Minibinder variants against a TetR family transcriptional regulator

The target was a TetR family transcriptional regulator from Bacillota.

Target sequence: MAKIGLDRHTLLVAAAELADESGLDSLTLAALAQKLNVRSPSLYNHVKGLPDLRAALTVYCLHLLVETTRDAVIGKSGDEAILSLCEAYLRFARSRPGLYEAFYKVNLLQHEELDQAKQELLDLFLRIMEPFGLGEQETLHAIRGLRSLLHGFATLEQHGGFQMDIPLDESFRYVLRMFVDGMNSENRR

Starting binder sequence: STLYLGMNDDEFEEYMDAIFHPIYQAAKRGGDAELLYRLQMAAYRFLVAAYNDPRSKVSRKLIAELIDDSRDILDMLRAAIRRAQ

Predicted structure:
């Protein structure tokens, strides 16, 4: 019976739901209080204000994304791990559009918790890239390319950028295969 | 004070939260409710000035929401003053 009092996790879950339903720009302390059926000032027990809430939401998003993508690669390696991670990433962005928006729109400098969460995601990519045997610099370039490709598919889909009558998931898998084949070609040694 | 004239919505919300949060925390800890009430009233007057100033870039919807929040904090402080007397 954990619903007697509002806690930070419950508040973040509600904020993420509100963002997913109505967009990140609709997330205000007043709207969140209304969703939770509490008076707005009680939210100050858990957050310092709207900027703090948005930062916490971004950290929450990154942890969920890392968890989801890490789960997708369990027991997999090489090509299969990359493809599974990327598919899980896109599914996450589709199912949580407001939370994903917080991930790419909230820009905070010198935020330790956010920086740690970003590092966790980078570490996952580094781990699944190891079997490709790329050089250190080439690995970082490949991760940058893969993340850009994932973000491009996620945001273009969310904003109606794929209008042709071609199944989007087919295009996604096609492009991922080309990317992975390119990495395997670089790893001739 | 017309400090709000240089602010967009995000800056204005951040500024007001930086005032509201410490007042709320101090009130919760049993701080000097009469002093906190005067501080919150100053914040309330600032909000009303921003709401009525056509030169402000801050959205009226945001300011109205913050006015309602300020009223809730003022109500909490009034109750605390009555309990202390």
């Amino acid at each position: 019976m954990a619903k007697i009092g509002l806690d930070r996790h419950t508040l973040l879950v509600a904020a993420a739901e509100l963002a997913d339903e109505s967009g990140l720009d609709s997330l205000t302390l007043a709207a969140l209080a209304q969703k939770l059926n509490v008076r707005s000032p009680s939210l100050y027990n858990h957050v310092k204000g709207l900027p703090d809430l948005r930062a916490a939401l971004t950290v929450y998003c990154l942890h969920l994304l890392v968890e989801t993508t890490r789960d997708a690669v369990i027991g997999k390696s090489g090509d299969e791990a990359i493809l599974s991670l990327c598919e899980a990433y896109l599914r996450f962005a589709r199912s949580r559009p407001g939370l994903y928006e917080a991930f790419y729109k909230v820009n905070l400098l010198q935020h330790e918790e956010l920086d740690q969460a970003k590092q966790e995601l980078l570490d996952l990519f580094l781990r699944i890239m190891e079997p490709f045997g790329l050089g250190e610099q080439e690995t970082l370039h490949a991760i940058r390319g893969l993340r850009s490709l994932l973000h491009g598919f996620a945001t273009l889909e969310q904003h109606g950028g794929f209008q042709m009558d071609i199944p989007l998931d087919e295009s996604f898998r096609y492009v991922l295969r080309m990317f992975v084949d390119g990495m395997n070609s670089e790893n001739r040694r | 004070s017309t400090l709000y004239l240089g602010m967009n919505d995000d800056e204005f919300e951040e500024y007001m939260d930086a005032i509201f949060h410490p007042i709320y925390q101090a009130a919760k800890r049993g701080g000097d409710a009469e002093l906190l009430y005067r501080l919150q009233m100053a914040a309330y007057r600032f909000l009303v000035a921003a709401y009525n100033d056509p030169r402000s870039k801050v959205s009226r919807k945001l300011i109205a929401e913050l006015i309602d929040d300020s009223r809730d904090i003022l109500d909490m402080l009034r109750a605390a003053i009555r309990r202390a007397q």

All structures and outcomes here are computed predictions, not laboratory measurements.

Step 1. Introduced into the starting binder, the first parent sequence, Glu65 to Thr produced a loss in predicted binding. Glu65, on helix 3, had rested against target Ala30, which the shorter, branched threonine may reach less easily. The variant could not be placed reliably on the target, and the change was dropped.

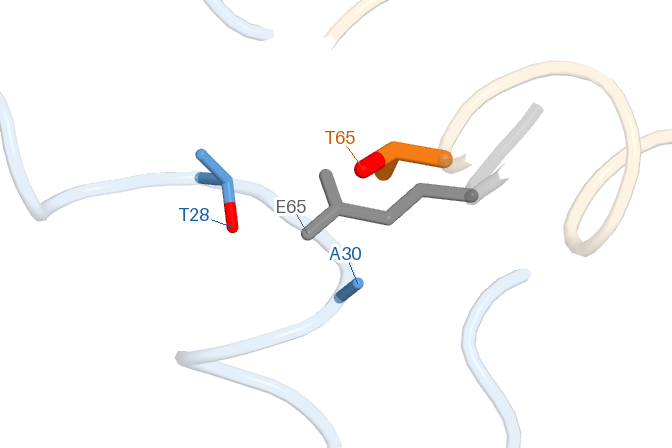
Glu65 to Thr near target Thr28 and Ala30, with the old side chain gray, the new one orange and target residues blue. These views use one predicted model apiece and draw its polar contacts as dashes; the text counts only contacts that most of the models share.

Step 2. The binder with Glu14 to Asp was a far weaker predicted hit than the parent sequence. Glu14, on helix 1, had lain against target Pro51. Aspartate keeps the charge but is shorter and less suited to a helix. Either could have mattered, though no dependable pose emerged to tell. Glu14 stayed.

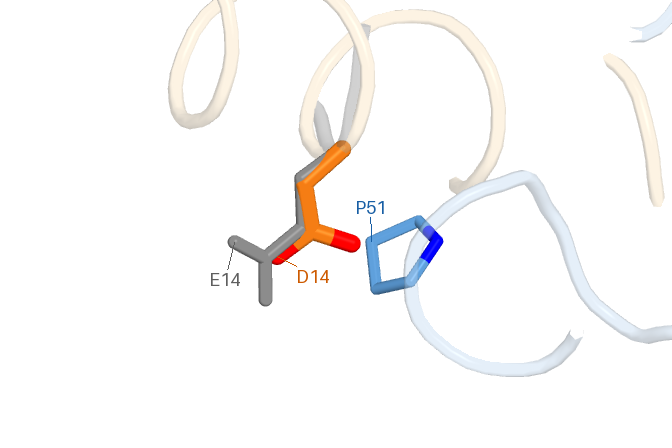
Glu14 to Asp beside target Pro51.

Step 3. For Tyr24 to Trp, predicted binding was sharply down. From helix 1, Tyr24 had contacted target Pro41, Tyr44 and Asn45 and hydrogen-bonded to Asn45. Tryptophan is bulkier and lacks the hydroxyl, so it probably fitted this patch poorly. Its placement was uncertain, and Tyr24 was retained.

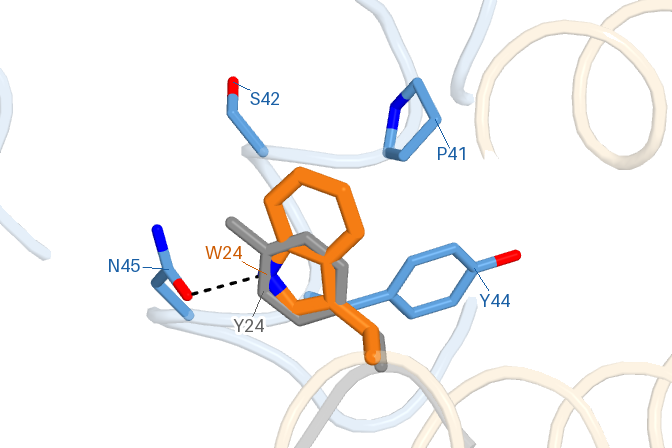
Tyr24 to Trp among target Pro41, Ser42, Tyr44 and Asn45.

Step 4. According to the prediction, the His21 to Leu variant bound far worse than the parent sequence. His21, on helix 1, had sat against target Tyr44 and Lys48, where a flat, polar ring may fit better than a branched hydrocarbon. No trustworthy complex resulted, and the change was discarded.

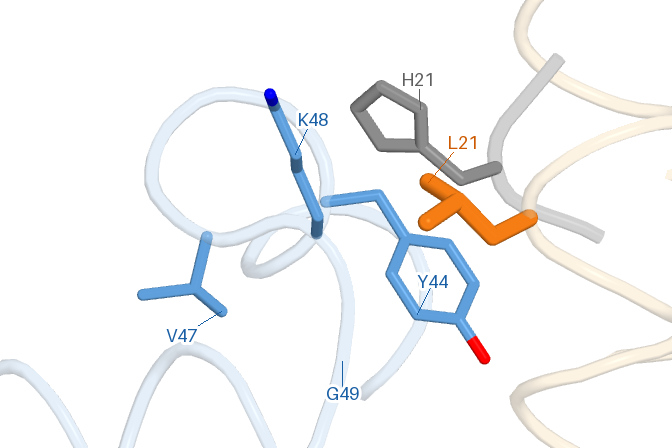
His21 to Leu with target Tyr44, Val47, Lys48 and Gly49.

Step 5. Introduced together, Leu5 to Arg, Gly6 to Ser and Asp17 to His produced a large loss in predicted binding. The first two, in a binder loop, had no lasting target contact in the parent sequence. Asp17, on helix 1, had touched target Gly49 and hydrogen-bonded to Tyr44 and the Leu50 backbone. That made it the likeliest source of the loss, but the changes were not separated and the pose was unresolved. None was kept.

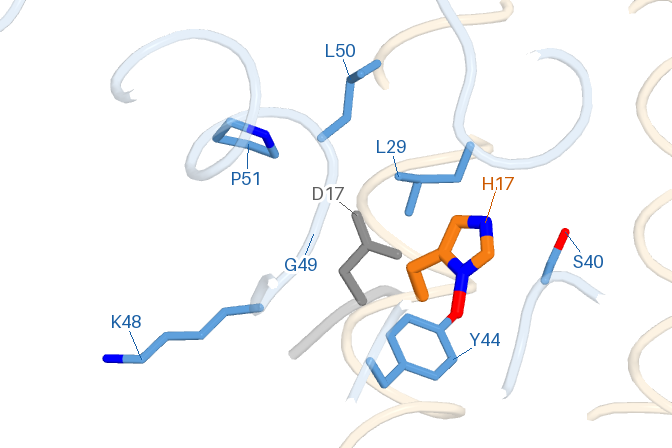
Asp17 to His near target Tyr44, Gly49 and Leu50.

Step 6. The binder with Asp10 to Thr, His21 to Arg and Lys28 to Glu was a much weaker predicted hit than the parent sequence. Along helix 1, Asp10 had formed a salt bridge with target Arg54, His21 had met target Tyr44 and Lys48, and Lys28 had hydrogen-bonded to target Asn45. With charge altered at all three sites and no reliable pose, the loss could not be assigned to one change. All were dropped.

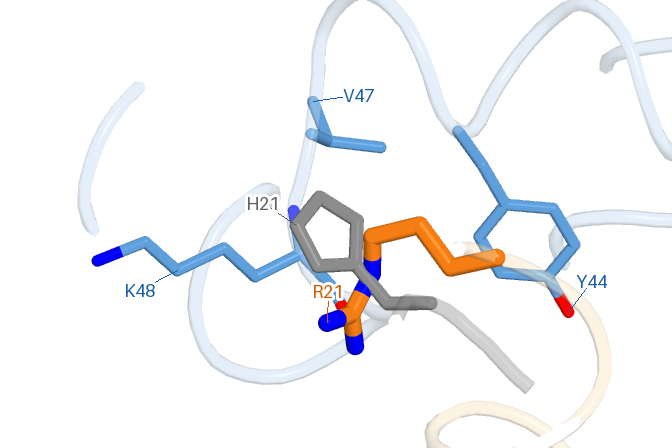
His21 to Arg beside target Tyr44, Val47 and Lys48.

Step 7. The computed call for Asp72 to His was that binding fell steeply. Asp72, on helix 3, had paired with target Arg39 and leaned on Pro41. A mostly neutral histidine would presumably give up that salt bridge, although the variant's own contacts could not be established. Asp72 stayed.

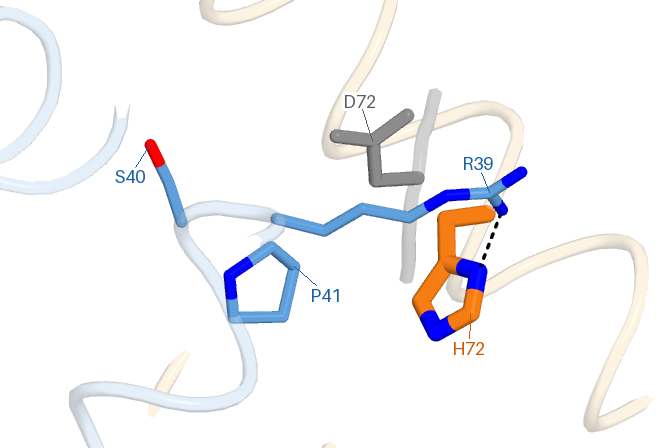
Asp72 to His with target Arg39, Ser40 and Pro41.

Step 8. According to the prediction, the variant with Asp17 to Trp, His21 to Glu and Asp69 to Ser bound far worse than the parent sequence. Tryptophan could not accept hydrogen bonds as Asp17 had, glutamate removed the ring next to target Tyr44, and serine shortened a helix 3 side chain that had bonded to target Ser40. Any of these might have contributed. The variant had no clear binding position and was set aside.

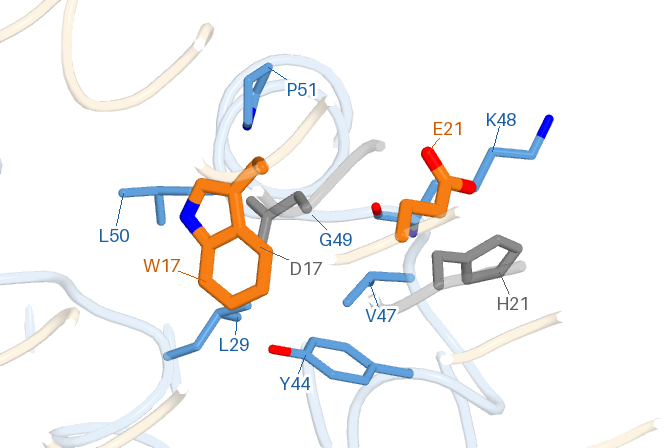
Asp17 to Trp and His21 to Glu near target Tyr44, Lys48, Gly49 and Leu50.

Step 9. Introduced alone, Asp17 to Asn produced a large loss in predicted binding. Asparagine is nearly the same size but neutral, which suggested that the bonds to target Tyr44 and the Leu50 backbone depended on a carboxylate, the stronger hydrogen-bond acceptor. The modelled complex was too uncertain to confirm this, and Asp17 was retained.

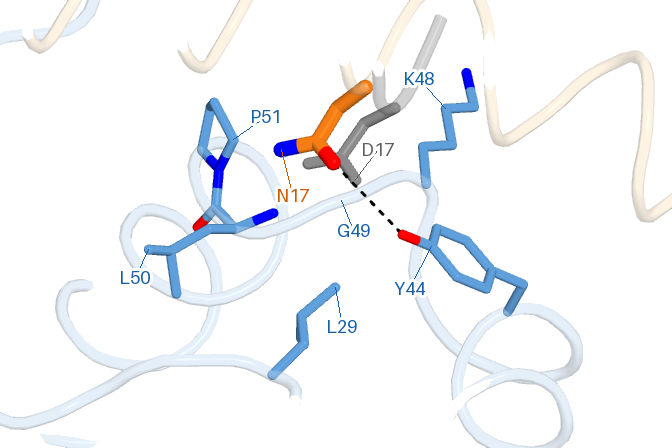
Asp17 to Asn beside target Tyr44, Gly49 and Leu50.

Step 10. The binder with Glu14 to Met was a far weaker predicted hit than the parent sequence. Methionine is long enough to reach target Pro51 and suits a helix, so length and helix preference could not account for both losses at this position. With no credible pose, the contacts left the result unexplained. The change was dropped.

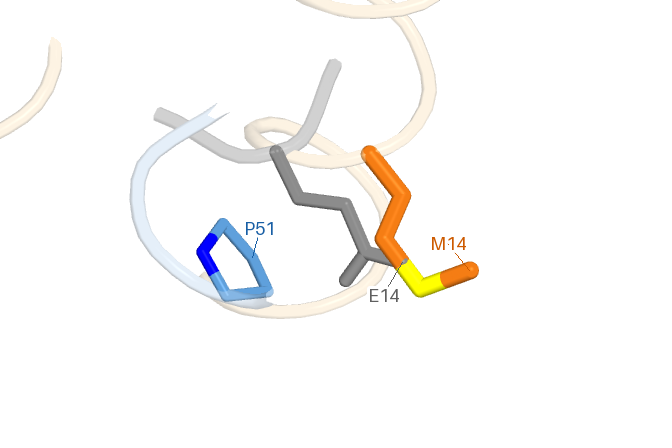
Glu14 to Met next to target Pro51.

Step 11. For Ile73 to Glu, predicted binding was down by a wide margin. Ile73, on helix 3, had made a nonpolar contact with target Pro41, and burying a charge against that ring would probably be costly. The variant did not dock convincingly, and the starting binder remained the parent sequence.

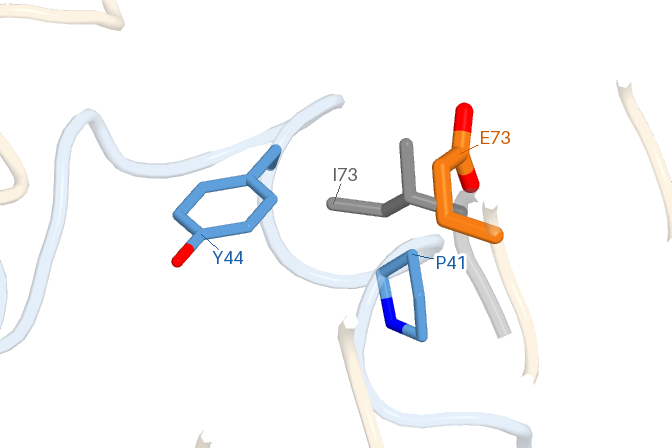
Ile73 to Glu, laid onto the pose of the parent sequence, with target Pro41 and Tyr44.

Step 12. According to the prediction, the Phe20 to Asn variant bound better than the parent sequence. Both side chains lay against target Tyr44 from helix 1, while binder Lys28 lost its packing against target Asn45. A smaller, polar neighbor may have suited the tyrosine, but the contacts did not clearly explain the gain. This variant became the parent sequence.

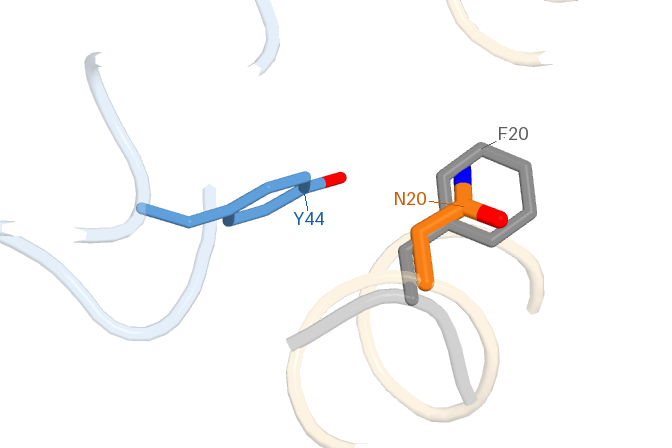
Phe20 to Asn beside target Tyr44.

Step 13. Introduced into the new parent sequence, Asp69 to Met produced a large gain in predicted binding. Aspartate had offered a hydrogen bond to target Ser40, whereas methionine nestled among target Leu29, Ser40, Pro41 and Tyr44. Covering this largely nonpolar patch with a flexible hydrophobic chain was apparently worth more than the lost bond. The change was carried forward.

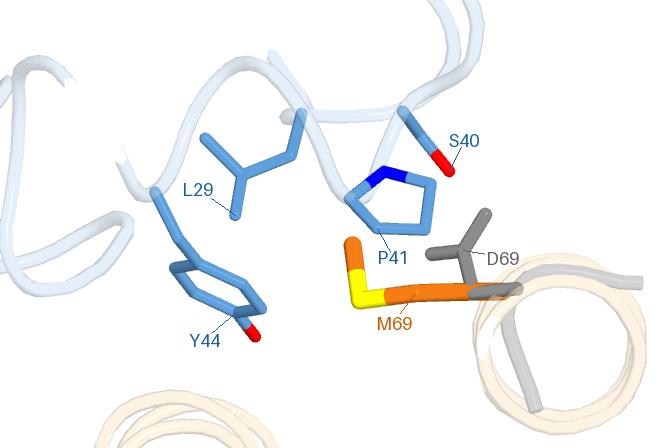
Asp69 to Met among target Leu29, Ser40, Pro41 and Tyr44.

Step 14. The binder with Asp10 to Ser was predicted to be a hit comparable to the parent sequence. The salt bridge to target Arg54 disappeared, and serine made no consistent contact in its place. The ion pair therefore seemed to add little, as is common when water competes for the charges. Asp10 stayed.

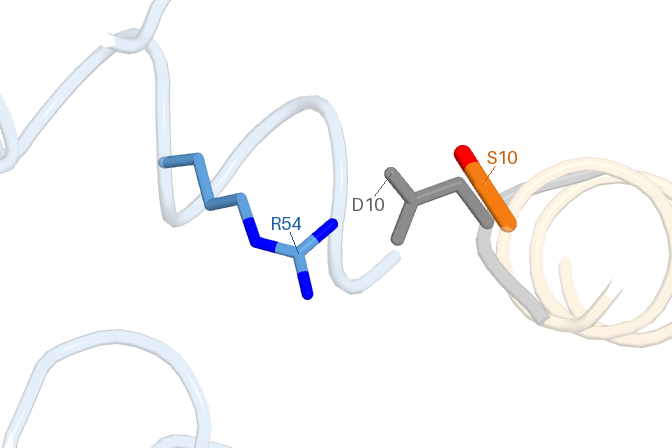
Asp10 to Ser near target Arg54.

Step 15. For Glu14 to Ala, Gln25 to Ile and Leu66 to Tyr together, predicted binding was up. Ala14 only grazed target Pro51. Ile25, on helix 1, gave up glutamine's hydrogen bond to the target Tyr44 backbone and just brushed Tyr44 and Asn45. On helix 3, Tyr66 lightly met target Leu29 and Tyr44, where leucine had made no regular contact.

Elsewhere, binder Glu13 gained a salt bridge to target Arg54, and target Tyr44 gained packing from binder Asp17 and a hydrogen bond from binder Asn20. The benefit may thus have been indirect, through a small settling of helix 1, and no single change could be credited. All three entered the parent sequence.

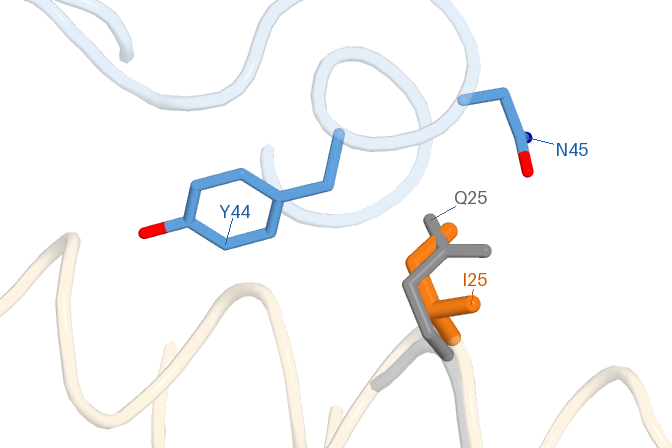
Gln25 to Ile with target Tyr44 and Asn45.

Step 16. According to the prediction, the Asp17 to Leu variant bound far worse than the parent sequence. Leucine touched only target Lys48, forfeiting the contacts with Tyr44, Gly49 and the Leu50 backbone. Binder Asp10 and Glu13 lost their salt bridges to target Arg54, and binder Asn20 lost its bond to target Tyr44. Target Arg39 gained packing from binder Asp72 and a salt bridge with binder Asp75, evidently too little to compensate. Asp17 appeared to hold helix 1 in place and was retained.

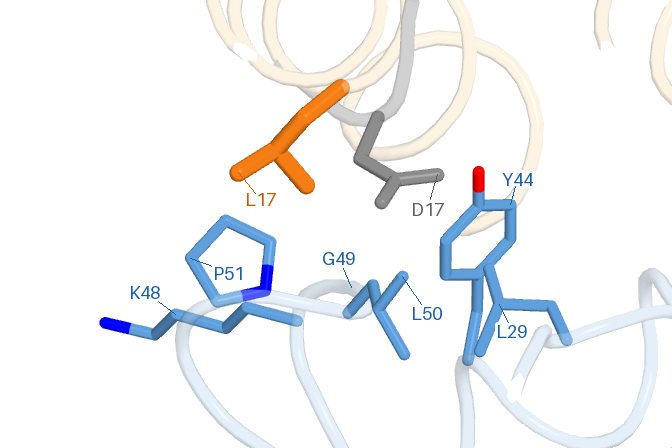
Asp17 to Leu near target Tyr44, Lys48, Gly49 and Leu50.

The best design overall came from step 15. It carried Glu14 to Ala, Phe20 to Asn, Gln25 to Ile, Leu66 to Tyr and Asp69 to Met, and was predicted to bind far better than the start, with a confidently modelled interface.

Final binder sequence: STLYLGMNDDEFEAYMDAINHPIYIAAKRGGDAELLYRLQMAAYRFLVAAYNDPRSKVSRKLIAEYIDMSRDILDMLRAAIRRAQ

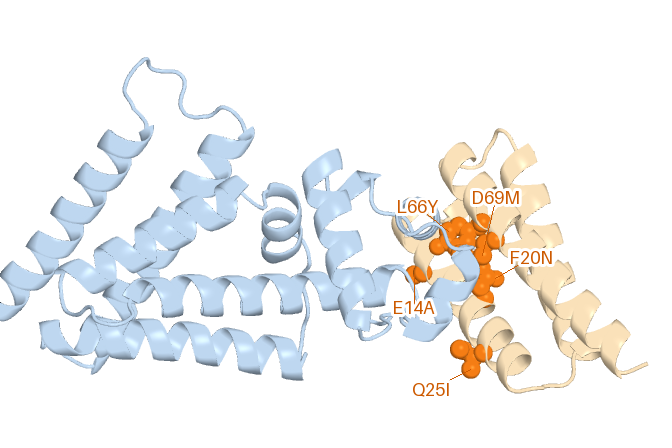
The final complex, with the target pale blue, the binder pale orange and side chains that differ from the start as orange spheres.

The predictions favored a binder that surrounded target Pro41 and Tyr44 with two helices. On helix 1, the clearest preference was for Asp17, whose carboxylate bonded to target Tyr44 and the Leu50 backbone. Asn20 was preferred to phenylalanine, His21 to leucine and Tyr24 to tryptophan. In the final model, each of these three combined packing with a hydrogen bond to target Tyr44 or Asn45. On helix 3, the predictions favored nonpolar Met69 and Ile73 over target Pro41, flanked by acids: Asp72 paired with target Arg39, and Glu65 against target Ala30 and bonded to Thr28.

The binder's Asp10 salt bridge appeared dispensable, and position 14 followed no simple rule, since aspartate and methionine fared badly while alanine was accepted alongside other changes. The things to avoid, by these predictions, were removing the carboxylate at binder position 17, 65 or 72, placing an acid at 69 or 73 against the target's nonpolar patch, and swapping the polar rings at 21 and 24 for greasier or bulkier side chains.